Antibody Fv mutants against bacteriophage lambda Stf side tail fibre-repeat-2

The target is bacteriophage lambda Stf, side tail fibre-repeat-2, from an uncultured Caudovirales phage.

Target sequence: MASNSQIAFTPLGDTLLVPAAAVASTGLQAPVYAKFDGQNVGQYRVINNGLNTVFLGTGPTAAIAEANAVAPAAGVPSAAIVLVPGTVEVLRFGAGTFFSGLAAAATTVFILPGQGI

Starting Fv, with heavy (H:) and light (L:) chains each numbered sequentially: VH: QVQLVQSGAEVKKPGASVKVSCKGSGYTFYEYEIHWVRQAPGQRLEWIGEIITLYGKPKYNQKFKGRVTLTVDISASTAYMELSSLRSEDTAVYYCARYVLSDDAGMYFDIWGQGTLVTVSS VL: DVVMTQSPLSLPVTPGEPASISCRSSQSVVAAFGKIALNWYLQKPGQSPQLLIYGASTRFSGVPDRFSGSGSGTDFTLKISRVEAEDVGVYYCMQPLKLPYTFGQGTKVEIK

All structures and binding outcomes here are computed predictions rather than measurements.

Predicted affinity for the target falls sharply following L:F33Y, with the starting design as reference. In CDR-L1, L:F33 lies against a nonpolar patch made of target F55, A71, L102, A103 and A104. Tyrosine adds only a hydroxyl, which may be hard to bury there without a hydrogen-bond partner. The mutant cannot be placed reliably on the target, so that reason is an inference. The starting design remains the running best.

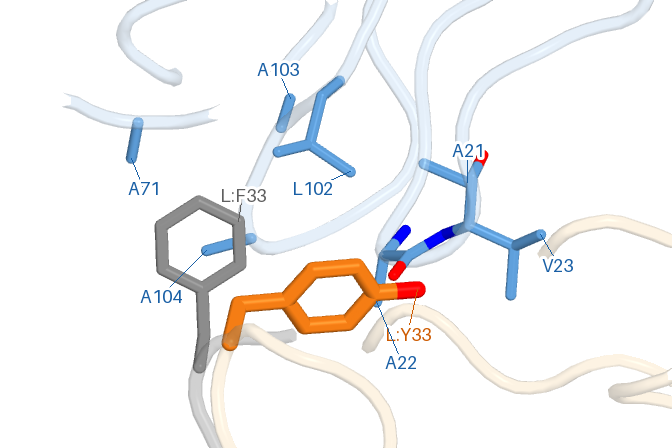
L:F33Y laid onto the earlier pose, with the old side chain in gray, the new one in orange and target residues, including A71, L102, A103 and A104, in blue. Here and below, any dashes link polar atoms that lie close in one sampled model; a bond that most other predictions lack is treated as absent in the text.

Benchmarked against the running best, the L:A32F and L:F33L double mutant ranks far lower for predicted binding. L:A32 makes a backbone-to-backbone hydrogen bond with target A22 and touches target L102, next to the L:F33 patch. The mutant has no dependable pose. Moving the aromatic ring one position along the loop may spoil the fit, though the two effects cannot be separated.

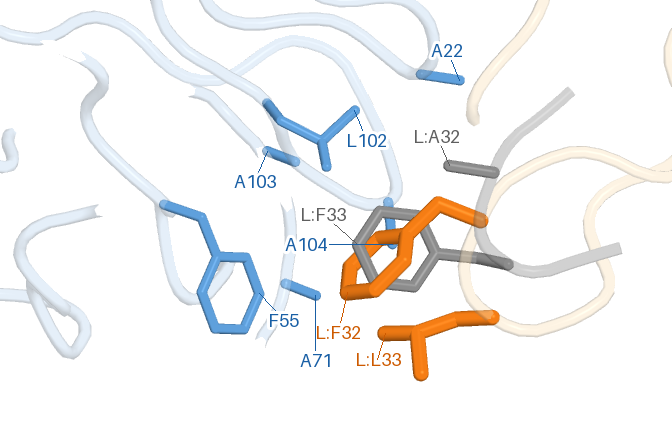
L:A32F and L:F33L with target A22, F55, A71 and L102 to A104.

According to the prediction, L:A31L with L:F33I makes the binder much worse at holding the target. L:A31 rests on target A22 in the running best, while the mutant's contacts are uncertain. Isoleucine keeps L:33 hydrophobic but lacks a flat ring, which suggests that shape matters here. Crowding by the new leucine could also contribute.

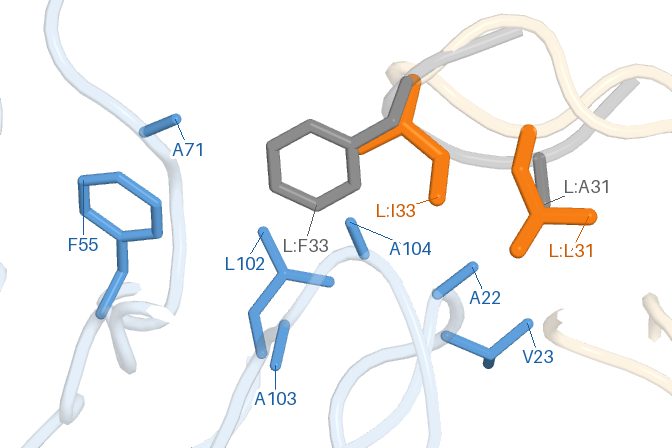
L:A31L and L:F33I laid onto the earlier pose, near target A22, F55, A71 and L102.

Modelled affinity drops far below that of the running best following H:A105V. This CDR-H3 alanine sits against target A105, which happens to share its number. With valine, no binding arrangement is well supported. Valine branches close to the backbone, and a snug contact between alanines may have no room for it.

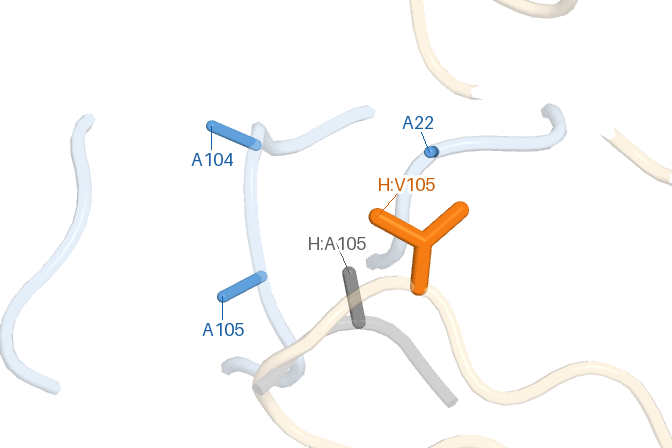
H:A105V with target A22, A104 and A105.

Set against the running best, the H:A105Y mutant ranks far lower for computed binding. The contact with target A105 gives way to an uncertain placement of the whole Fv. Tyrosine and valine differ in shape and polarity but are both larger than alanine, so excess bulk is the simplest reading of both results.

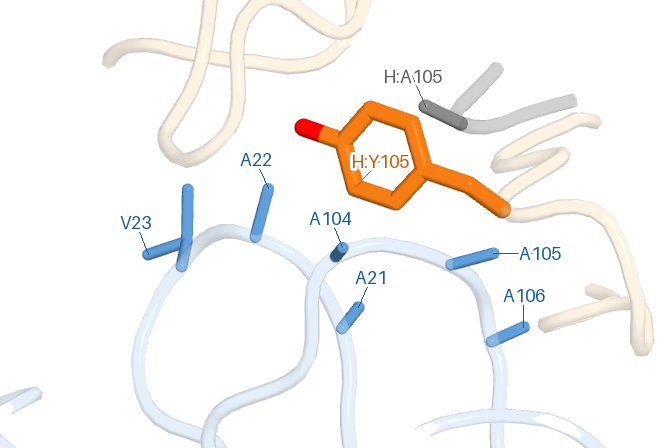
H:A105Y with target A21 to V23 and A104 to A106.

H:E50Q together with H:K59Y is predicted to make the binder much worse at holding the target. Both lie in CDR-H2. H:E50 only grazes target T26, whereas H:K59 packs against it, hydrogen bonds to it and forms a salt bridge with target E66. No trustworthy pose emerges for the mutant. Tyrosine cannot supply the positive charge, which is a plausible cause, but H:E50Q may share the blame.

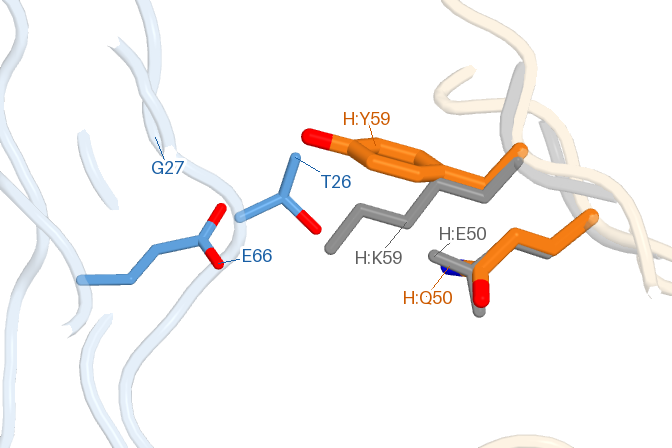
H:E50Q and H:K59Y laid onto the earlier pose, with target T26, G27 and E66.

Predicted affinity increases following H:E33D, and this mutant becomes the running best. The mutation shortens an acidic CDR-H1 side chain by one methylene, and neither version makes steady contact with the target. Elsewhere, H:L54 now packs against target L17, while L:L97 loses its contact with target V23. A small shift in how the Fv sits could be responsible, but contacts at the mutated position do not explain the gain.

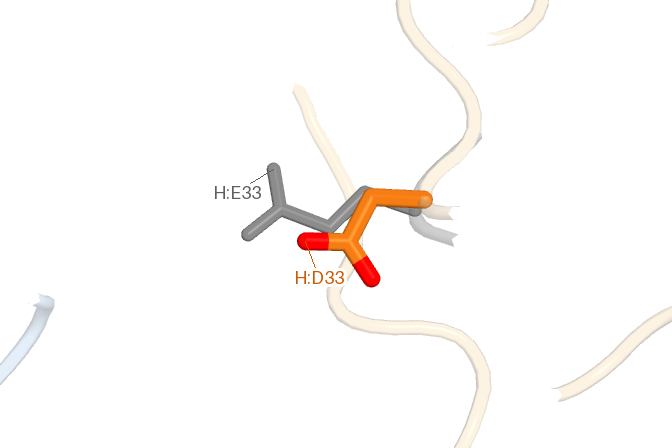
H:E33D, with no target residue close enough to be drawn.

Benchmarked against the running best, the L:A37M mutant ranks higher for predicted binding, and the mutation is carried forward with H:E33D. The CDR-L1 alanine has no lasting contact with the target, and methionine just reaches target A22. A longer, flexible, nonpolar side chain may fill space beside the interface or support the loop, although so light a touch is only a partial explanation.

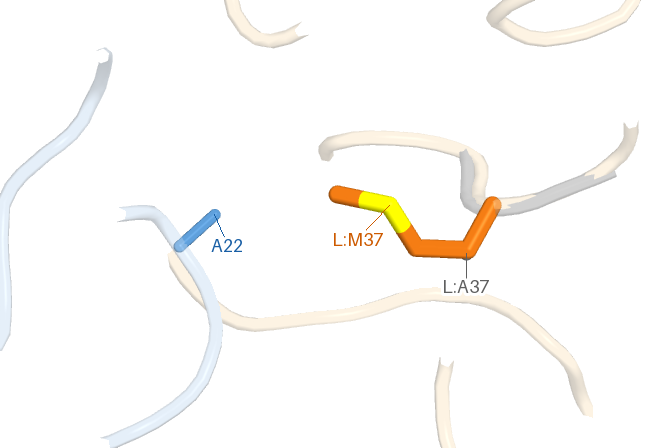
L:A37M with target A22.

According to the prediction, H:K57T with H:K59A leaves the binder far less able to hold the target. In the running best, H:K57 lies against target T26 and hydrogen bonds to the backbone of target G27, while H:K59 engages target T26 and E66. The threonine merely brushes target L28, and the alanine makes no steady contact. These short, uncharged side chains apparently lack the reach and chemistry to replace the lysines, though the cost of each mutation alone is unknown.

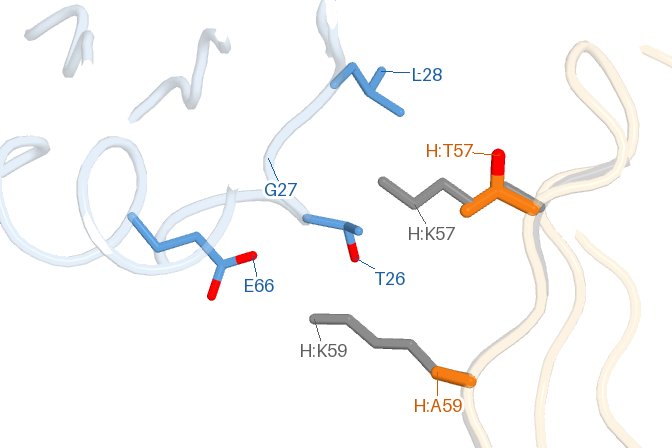
H:K57T and H:K59A with target T26, G27, L28 and E66.

Relative to the running best, expected affinity decreases following H:L54Y and L:A32Y. In CDR-H2, the tyrosine at H:54 loses the contact that leucine makes with target L17. The tyrosine at L:32 keeps the backbone hydrogen bond to target A22 and the packing against target L102, and also reaches target V70. The heavy-chain loss may outweigh the light-chain addition, but neither is tested alone.

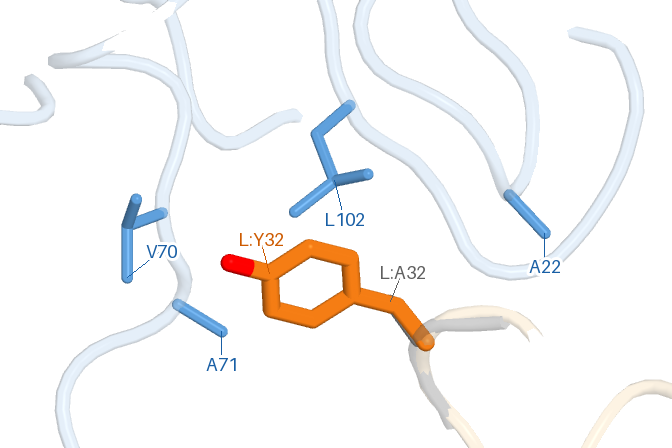
L:A32Y with target A22, V70, A71 and L102.

Compared with the running best, the L:A31K and L:F33S double mutant ranks far lower for modelled binding. L:A31 touches target A22, as by now does L:F33, in addition to its original patch. The mutant's position on the target is unresolved. Serine would leave the nonpolar patch largely uncovered, and lysine would bring a charge to its edge, so either could be costly.

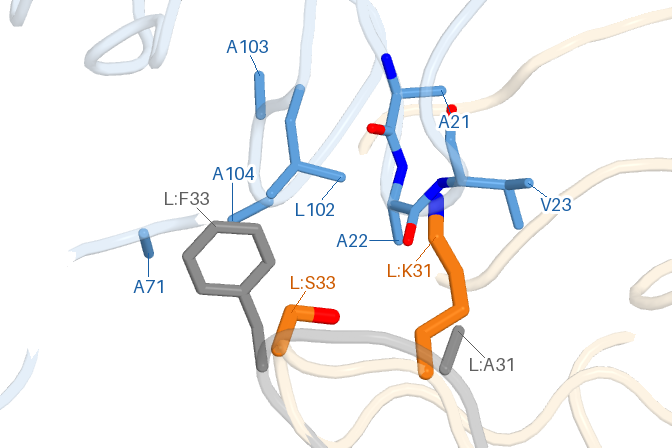
L:A31K and L:F33S laid onto the earlier pose, near target A22, A71 and L102 to A104.

The prediction has H:S102L making the binder much worse at holding the target. This CDR-H3 serine pairs its backbone with that of target A106 through a hydrogen bond, and the leucine mutant yields no reliable pose. Leucine has the same backbone groups, but such a bond needs the two chains to approach closely, which a bulkier side chain may prevent.

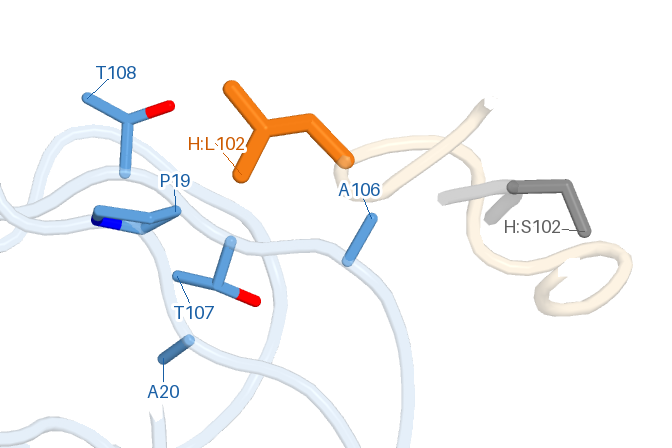
H:S102L laid onto the earlier pose, with target P19, A20 and A106 to T108.

Computed affinity decreases steeply following H:Y55R, with the running best as reference. In CDR-H2, H:Y55 packs against target L16 and L28 and hydrogen bonds to the backbone of target L17. The arginine's contacts cannot be assigned with confidence. It can donate hydrogen bonds, but a flexible, charged side chain is probably a poor match for these leucines.

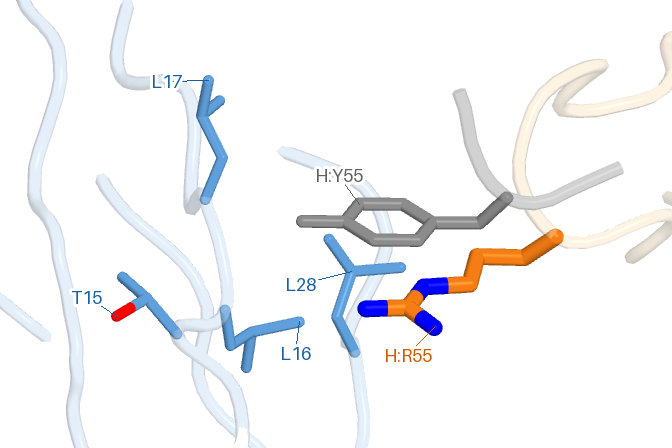
H:Y55R with target T15, L16, L17 and L28.

Against the running best, the H:Y55M mutant ranks far lower for predicted binding. It too lacks a credible pose. Methionine should suit target L16 and L28 chemically, but it has neither the ring nor the hydroxyl that can bond to target L17. Hydrophobic character alone seems insufficient.

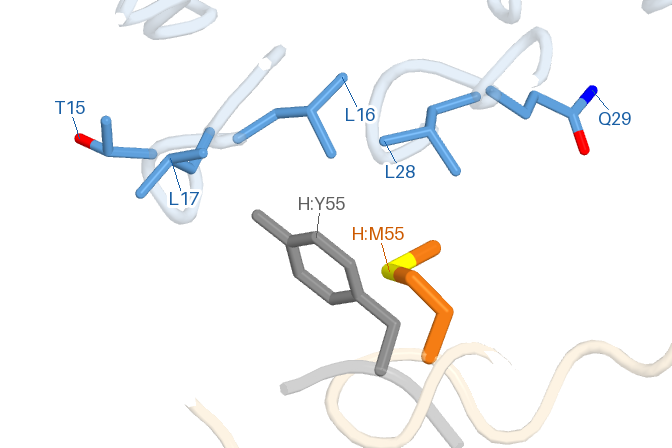
H:Y55M with target T15 to L17, L28 and Q29.

According to the prediction, H:Y55F greatly weakens the binder's hold on the target. Phenylalanine retains the ring that meets target L16 and L28, yet the complex is no longer modelled with confidence. Only the hydroxyl is removed, which points to the hydrogen bond with the backbone of target L17. A need for a precisely positioned hydroxyl would also account for the arginine and methionine results.

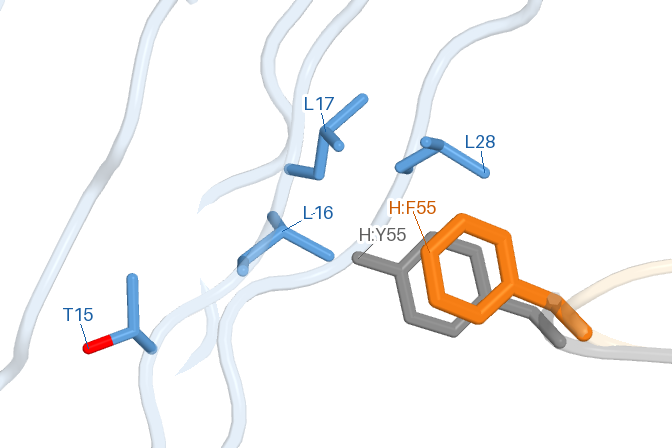
H:Y55F with target T15, L16, L17 and L28.

Predicted affinity increases following H:A105G and L:V29L, and both mutations join the running best. Where alanine packs against target A105, glycine only skims target A104 and A105. In CDR-L1, neither residue at L:29 contacts the target steadily. L:A31 also loses its contact with target A22, and L:A32 its backbone hydrogen bond to that residue, so the contacts do not explain the improvement. Glycine may let CDR-H3 settle more comfortably, consistent with the poor showing of valine and tyrosine there, but L:V29L could equally act by reshaping its own loop.

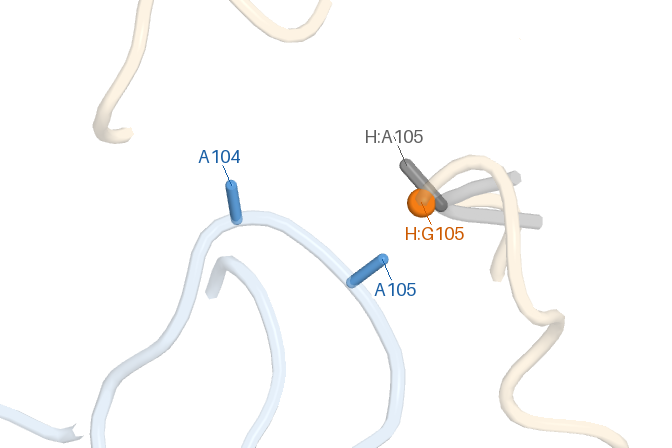
H:A105G with target A104 and A105.

Benchmarked against the running best, the H:M107D and L:T58K double mutant ranks lower for predicted binding and is not kept. H:M107 in CDR-H3 packs against target V23, whereas aspartate makes only glancing contact with target A21 and V23. In CDR-L2, L:58 has no steady target contact before or after. Replacing nonpolar packing with a short, charged side chain is the likelier cause, although an indirect effect of L:T58K cannot be excluded.

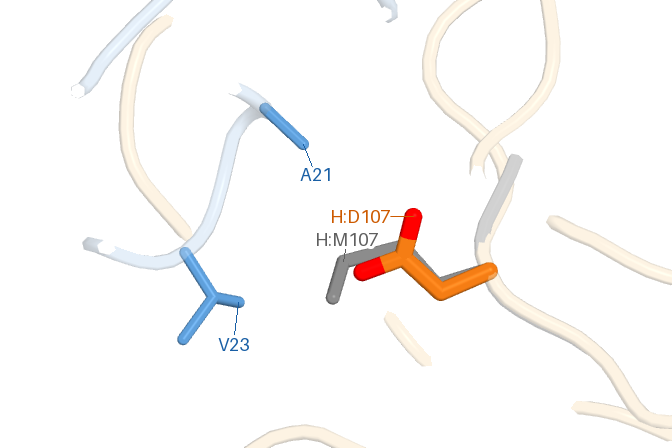
H:M107D with target A21 and V23.

The best design overall carries H:E33D, H:A105G, L:V29L and L:A37M. It ranks far above the starting design for predicted binding, and its interface is modelled with moderate confidence.

Its sequence: VH: QVQLVQSGAEVKKPGASVKVSCKGSGYTFYEYDIHWVRQAPGQRLEWIGEIITLYGKPKYNQKFKGRVTLTVDISASTAYMELSSLRSEDTAVYYCARYVLSDDGGMYFDIWGQGTLVTVSS VL: DVVMTQSPLSLPVTPGEPASISCRSSQSLVAAFGKIMLNWYLQKPGQSPQLLIYGASTRFSGVPDRFSGSGSGTDFTLKISRVEAEDVGVYYCMQPLKLPYTFGQGTKVEIK

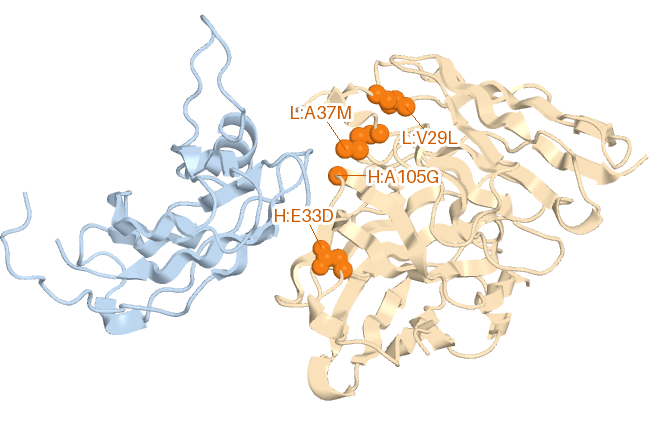
The whole final complex, with the target in pale blue, the binder in pale orange and the side chains that differ from the start as orange spheres.

Against this target, the predictions favor aromatic side chains matched closely to their surroundings. They prefer phenylalanine at L:33, on the nonpolar patch around target F55, A71 and L102, and tyrosine at H:55, where it packs against target L16 and L28 and bonds to the backbone of target L17. Adding a hydroxyl to the first or removing it from the second is heavily penalized. They also favor keeping the lysines at H:57 and H:59, which reach target T26, G27 and E66, and aliphatic or similarly flexible nonpolar side chains at H:54 and H:107, where leucine and methionine meet target L17 and V23. The evidence for these four positions comes only from double mutants.

Where CDR-H3 approaches target A104 to A106, the predictions favor small residues, with serine at H:102 and glycine or alanine at H:105. Positions with little or no direct contact matter too: aspartate is preferred at H:33 and methionine at L:37, as is leucine at L:29 when paired with glycine at H:105. The changes to avoid, on these predictions, are added bulk at H:102 or H:105, charge against the target's nonpolar surfaces, loss of the CDR-H2 lysine pair, and even conservative replacements of L:F33 or H:Y55.